Student: The target is an acylphosphatase from Methanomicrobiales: MKTVEIKITGRVQGIGMRNCIRHLAGKLNIRGEVMNLPDGAVRIVATLDPILLDKFISTIYGCPRALIKDIETAEIQTRSFREFSILKTDD

The starting nanobody, numbered sequentially, is: QVQLQESGGGLVQPGGSLRLSCAASGFISNIFEMRWYRQAPGEEREFVAFILSFTGFTNYADSVKGRFTISRDNGKNTLYLQMNSLKPEDTAVYFCVAKTYNFNYSWGQGTQVTVSS

Computed backbone of the complex, before any changes:
Amino acid sequence: MKTVEIKITGRVQGIGMRNCIRHLAGKLNIRGEVMNLPDGAVRIVATLDPILLDKFISTIYGCPRALIKDIETAEIQTRSFREFSILKTDD
Amino acid sequence: QVQLQESGGGLVQPGGSLRLSCAASGFISNIFEMRWYRQAPGEEREFVAFILSFTGFTNYADSVKGRFTISRDNGKNTLYLQMNSLKPEDTAVYFCVAKTYNFNYSWGQGTQVTVSS
């Protein structure tokens, strides 16, 4: 298991993106969190088997109403999560 | 480790076509994602396209969508970028990048593409 940061850029806030991602993560048994960033991006922190990354990323592109420019991934310090949560920020 | 060798760059006229190749060697079964970036003089590197190894999912920058096609020959472990309807704005050094499941990055040296009359 590794902890990864996933940054999604484009027109991705205010359209139900975080709820879509939470549902997709639930279907893949991925734990972590998702939040809106002040620069307009969406950030995911997920602890997963890296082999699931390909499928997770590909299904995120299927979220309705999103206009995704890019999805970038990076490994970060390992964290444990009990669930996949939406972190509230000032929307 | 993964090593990347790019080829296929050159001078081409506007409206022309060019095909870039990126040969991957080493522990290539560990590659999760391959990308093309480009960089024009005095500018930051710009995302062009990526392809995911398992699903084959592809994505493109808006500036190249419909003109460029990323693909991969699994038998030869070669990444391609087919560039059609080239414009002067496409002039740049093009870089191939591989990301492994261990989150190690390998970069090619870059290949120059020049679109000019």

Tutor: Every structure and effect here is a model's prediction, untested by experiment.

Student: The first round changes R to Y at position 35 of the binder, in CDR1. R35 forms a salt bridge with target D70 and hydrogen-bonds to the I71 backbone. What happens?

Tutor: Computed binding goes down sharply, and no reliable pose emerges. Tyrosine has no positive charge to pair with D70, which probably removes an anchor. The starting design remains our template, the best so far.

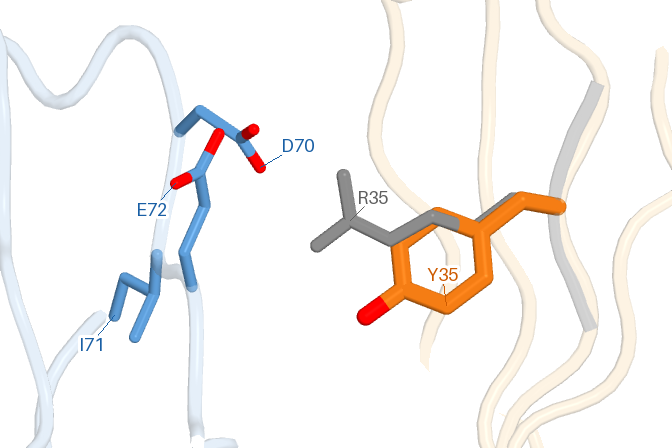
R to Y at position 35, overlaid on the earlier pose near target D70, I71 and E72, with the old side chain gray, the new orange and the target blue. Dashes in these pictures mark polar contacts in a single prediction; some don't hold up in repeat predictions, and the text doesn't count them.

Student: What about F to L at position 57? This CDR2 residue lies against target S58 and Y61.

Tutor: Predicted affinity is higher, so this becomes the template. Leucine keeps those contacts, and binder T55 gains a hydrogen bond to S58. The smaller hydrophobic side chain may let the loop settle closer to the helix.

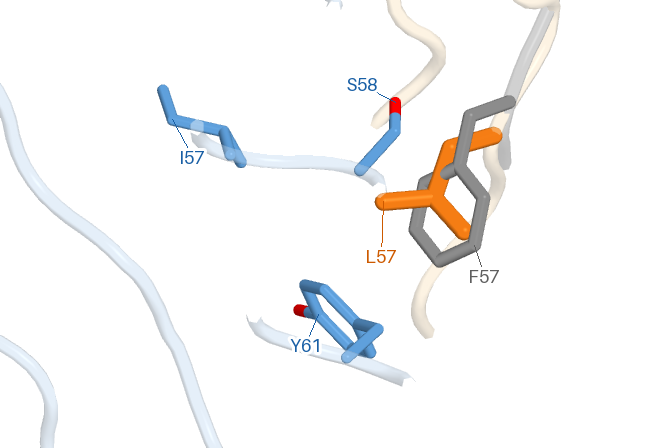
F to L at position 57, beside target I57, S58 and Y61.

Student: Nearby is F to L at position 54. Binder F54 rests on target D54 and hydrogen-bonds to it through the backbone.

Tutor: The modelled interaction gets stronger, and this leucine is carried forward too. The contacts are unchanged, so they don't explain the gain, though a backbone bond needs no aromatic ring.

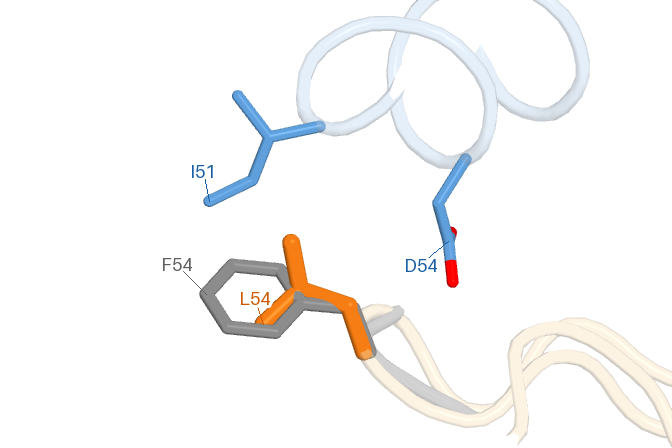
F to L at position 54, with target I51 and D54.

Student: Next come F to L at position 32 and S to L at position 53. In CDR1, F32 touches target L53 and D54; in CDR2, S53 makes a backbone hydrogen bond to D54.

Tutor: Predicted affinity is far lower, and the complex is uncertain. Losing the ring could loosen packing, while replacing a small serine could crowd the loop. This round cannot separate the two.

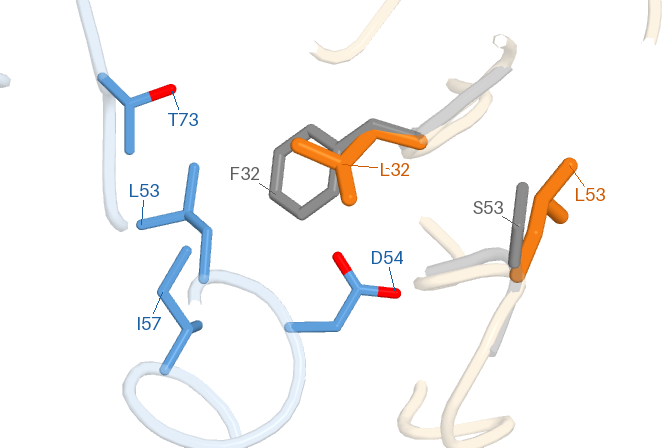
F to L at position 32 and S to L at position 53, near target L53, D54 and I57.

Student: How about T to Y at position 55 with F to W at position 103? T55 packs against and hydrogen-bonds to target D54 and S58. F103, in CDR3, contacts target K2, V4, L53, T73, A74 and E75.

Tutor: The pair makes the modelled interaction much weaker, with no dependable pose. Both substitutions add bulk at closely fitted sites, so either might be responsible.

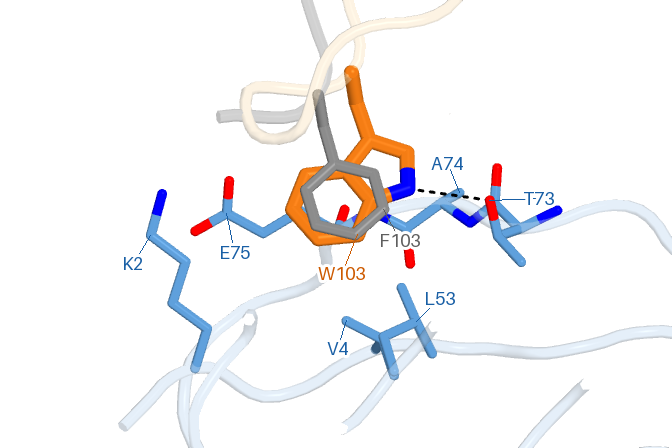
F to W at position 103, among target K2, V4, L53 and T73 to E75.

Student: And T to D at position 100? That CDR3 threonine has no stable contact with the target.

Tutor: Computed binding goes down a long way. Aspartate makes no stable contact either, so the contacts offer no explanation. It might disturb the loop's shape or bring unwelcome charge toward an acidic surface.

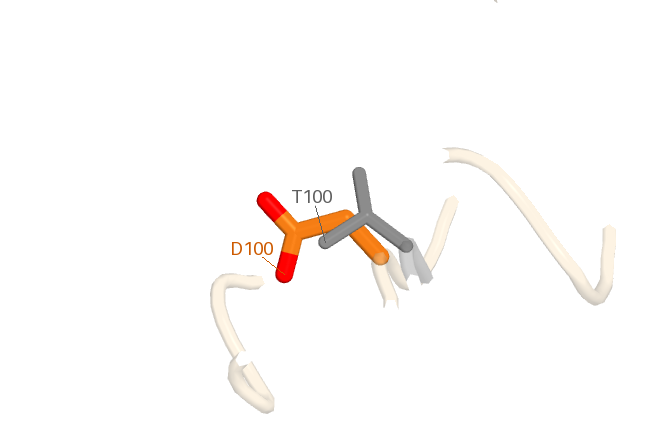
T to D at position 100, with the old binder overlaid on the new pose and no target residue close enough to draw.

Student: Next door is K to E at position 99. The lysine hydrogen-bonds to both the backbone and side chain of target T73.

Tutor: Predicted affinity is much lower, and the binder has no convincing placement. Glutamate cannot donate hydrogen bonds as lysine does, and target E72, next to T73, may repel it.

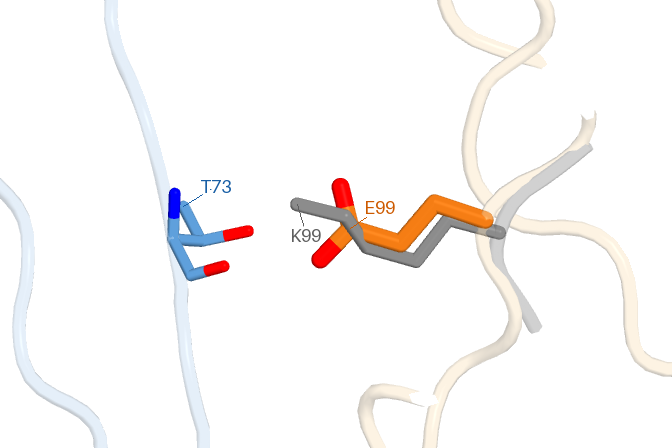
K to E at position 99, overlaid on the earlier pose beside target T73.

Student: What does F to L at position 32 do alone, given the ring's contacts with target L53 and D54?

Tutor: The modelled interaction gets weaker. Leucine still touches D54 but loses L53, suggesting that the ring supplies hydrophobic reach. The earlier pair fared worse, so leucine at binder position 53 probably added harm of its own.

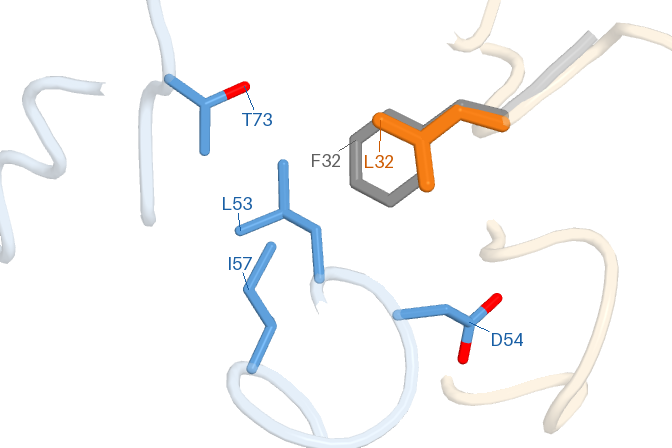
F to L at position 32, near target L53, D54 and I57.

Student: Now take T to I at position 55 with Y to R at position 101. T55 bonds to target D54 and S58, while Y101, in CDR3, rests on target P50 and I51.

Tutor: Computed binding goes down steeply, leaving no trustworthy pose. Isoleucine lacks threonine's hydroxyl, and arginine puts charge against a nonpolar patch. Either or both could matter.

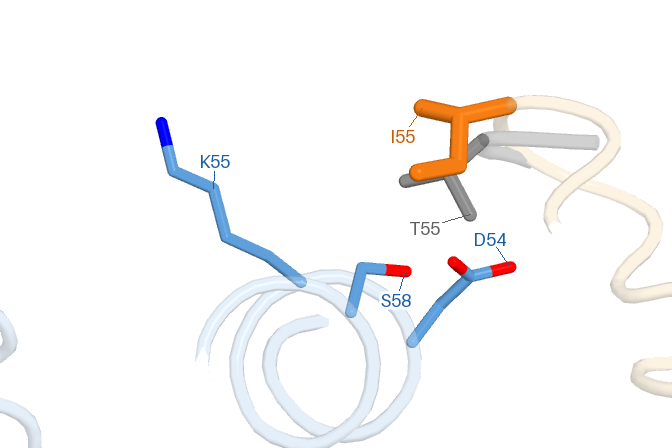
T to I at position 55, overlaid on the earlier pose near target D54, K55 and S58.

Student: What of L to Y at position 57, where the template's leucine meets target S58 and Y61?

Tutor: That makes predicted affinity far lower, and the pose is unresolved. Phenylalanine was tolerated here and leucine preferred, so tyrosine's added length and polar hydroxyl may fit poorly.

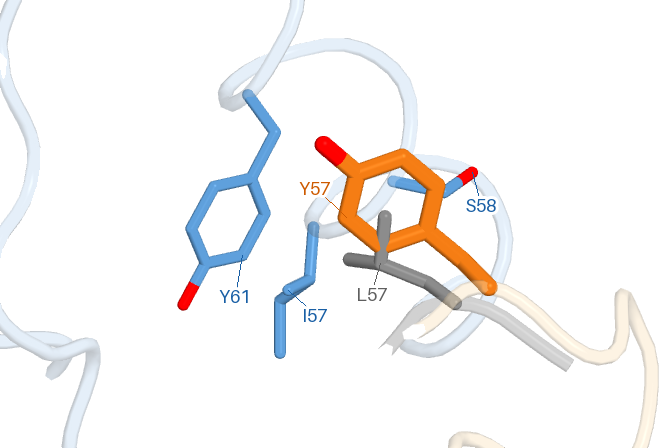
L to Y at position 57, beside target I57, S58 and Y61.

Student: Then there is Y to K at position 101, replacing the ring that covers target P50 and I51.

Tutor: The modelled interaction gets much weaker, without a credible pose. A flexible, charged lysine is probably a poor substitute for a flat ring on those hydrophobic residues. That also fits the earlier pair containing arginine.

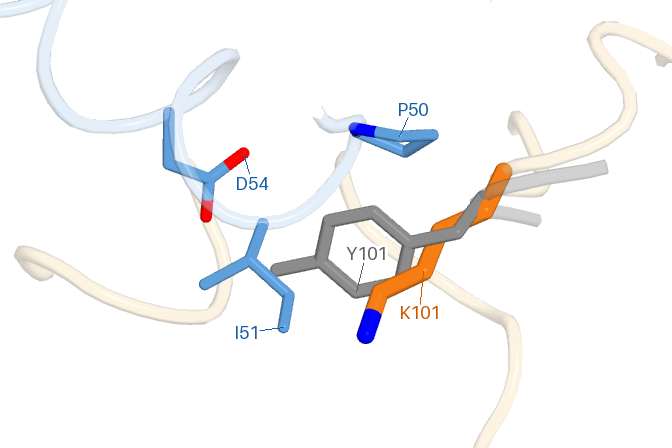
Y to K at position 101, near target P50, I51 and D54.

Student: Suppose we combine E to K at position 33 and T to E at position 55. E33, in CDR1, only grazes target I71; T55 bonds to D54 and S58.

Tutor: Computed binding goes down heavily, and the arrangement is uncertain. Glutamate at 55 would face the like-charged D54, but the charge reversal at 33 may contribute too.

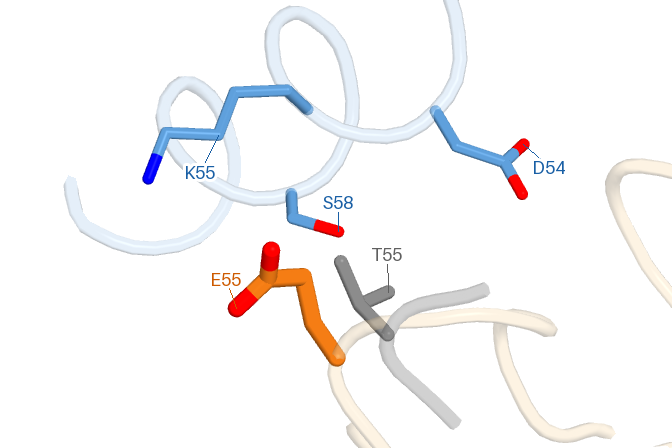
T to E at position 55, beside target D54, K55 and S58.

Student: Another pair is F to V at position 50 and Y to R at position 105. F50, in CDR2, leans on target Y61, and Y105, in CDR3, hydrogen-bonds to the T73 backbone.

Tutor: Predicted affinity is higher, and both substitutions enter the template. Yet V50 only brushes Y61, R105 has no lasting contact, and binder N59 loses its hydrogen bond to Y61. These losses don't explain the gain. Less crowding or added positive charge might help, but neither substitution can be credited alone.

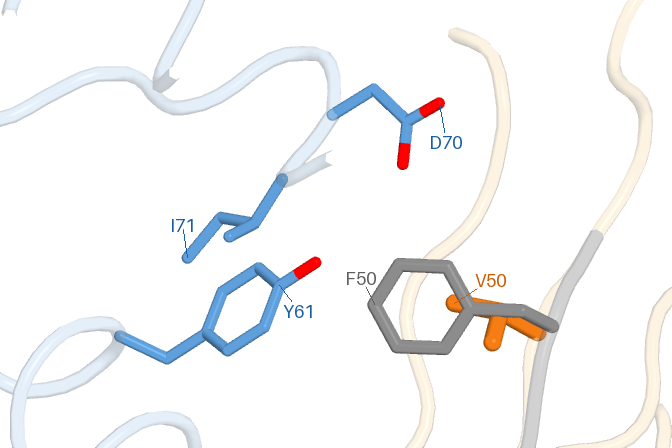
F to V at position 50, with target Y61, D70 and I71.

Student: What about F to Y at position 32? In this template, the ring sits against target L53, D54 and I57.

Tutor: The modelled interaction gets far weaker. Tyrosine keeps L53 and D54 but loses I57. Binder L52 picks up target S58, while N59 loses its bond to the target's K69 backbone. Accommodating a hydroxyl at this hydrophobic spot may shift the whole binder.

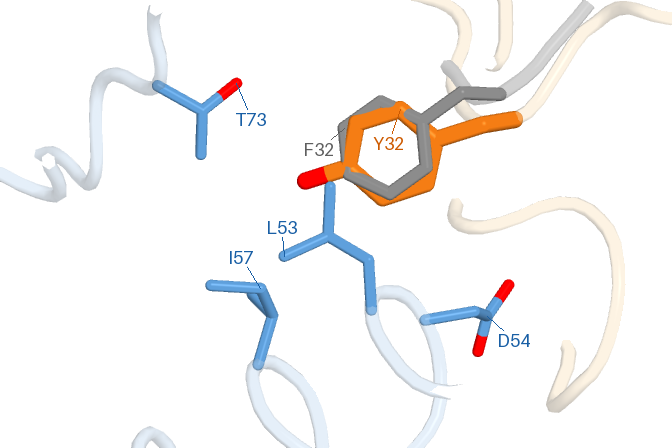
F to Y at position 32, near target L53, D54 and I57.

Student: Consider F to K at position 32 with L to Q at position 57. The first site contacts target L53, D54 and I57, the second S58 and Y61.

Tutor: Computed binding goes down greatly, and no pose is well supported. Both substitutions put polar groups where hydrophobic side chains packed, a plausible cause, though their shares are unknown.

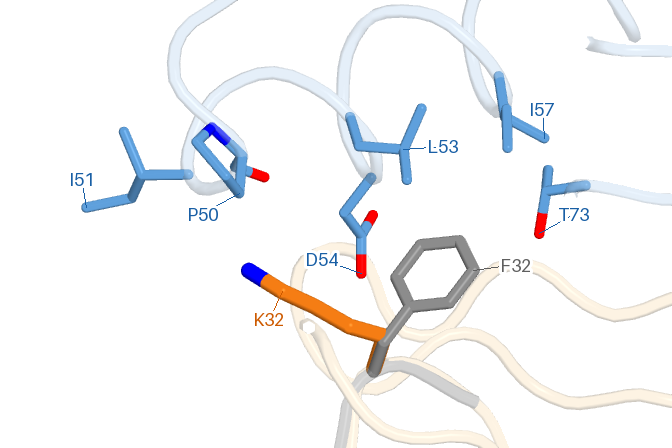
F to K at position 32, overlaid on the earlier pose near target L53, D54 and I57.

Student: And F to Y at position 103? The ring now nestles among target V4, L53, T73, A74 and E75.

Tutor: Predicted affinity is much lower, with no reliable complex. Only a hydroxyl is added, which suggests a snug, largely nonpolar site with little room for it.

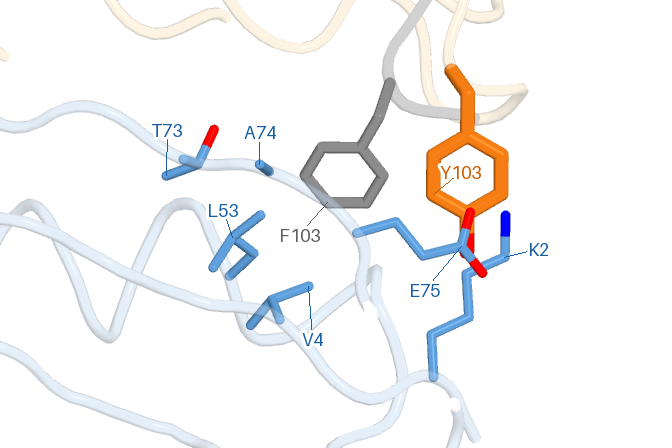
F to Y at position 103, overlaid on the earlier pose among target V4, L53 and T73 to E75.

Student: How does F to V at position 32 fare against the ring's packing on target L53, D54 and I57?

Tutor: The modelled interaction gets considerably weaker, and the pose is in doubt. Valine is shorter even than leucine and probably cannot span the patch, so being hydrophobic seems insufficient.

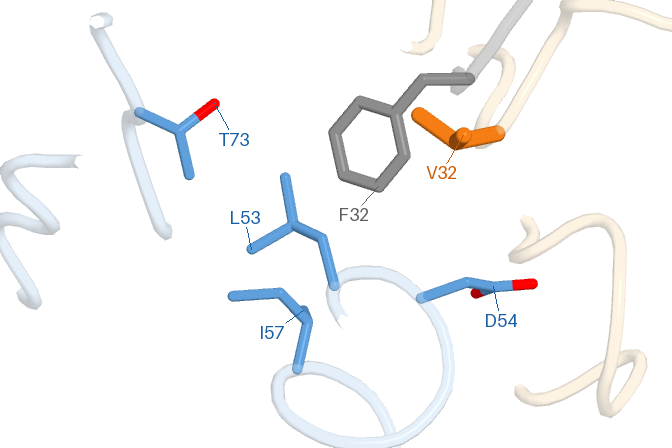
F to V at position 32, near target L53, D54 and I57.

Student: What about T to L at position 55 with F to N at position 103? T55 bonds to target D54 and S58, and F103 fills the site around V4, L53 and A74.

Tutor: Computed binding goes down sharply, again without a dependable pose. Leucine gives up the hydroxyl's bonds and asparagine the ring's packing; either loss could account for it.

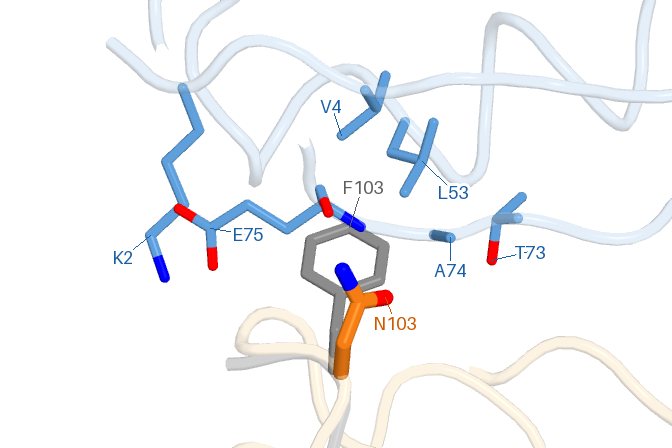
F to N at position 103, overlaid on the earlier pose among target V4, L53 and T73 to E75.

Student: Which design comes out best overall?

Tutor: The template carrying V50, L54, L57 and R105. Its interface is confidently modelled, and its predicted affinity is far higher than the starting design's: QVQLQESGGGLVQPGGSLRLSCAASGFISNIFEMRWYRQAPGEEREFVAVILSLTGLTNYADSVKGRFTISRDNGKNTLYLQMNSLKPEDTAVYFCVAKTYNFNRSWGQGTQVTVSS

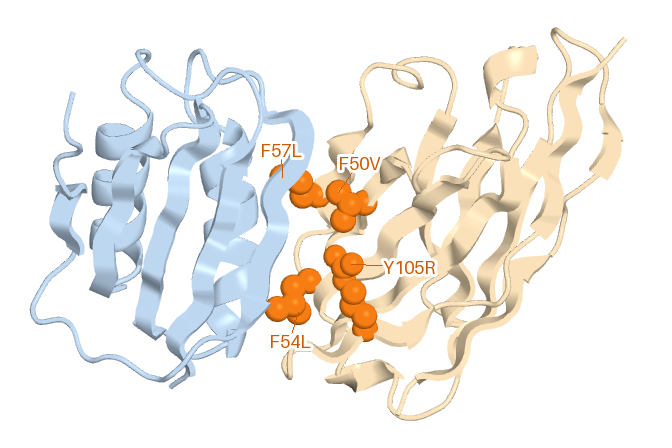
The final complex, with the target pale blue, the binder pale orange and side chains differing from the start as orange spheres.

Student: So what does this target want from a binder?

Tutor: The predictions favor phenylalanine at binder positions 32 and 103, flanking target L53, and tyrosine at 101 over P50. Along the target's strand, they favor positively charged hydrogen-bond donors: R35 for D70 and I71, and K99 for T73, supported by N59 at the K69 backbone and N102 at K2.

Against the helix, they prefer leucine to phenylalanine at 54 and 57, with L52 packing on target I57 and the backbone of binder residues 53 to 55 bonding to D54. Small, polar S53 and T55 look worth keeping, although neither was changed alone. V50 and R105 are supported only as a pair.

The predictions argue against tyrosine at 32, 35, 57 or 103, smaller side chains at 32, lysine at 101, and acidic residues at 99 or 100.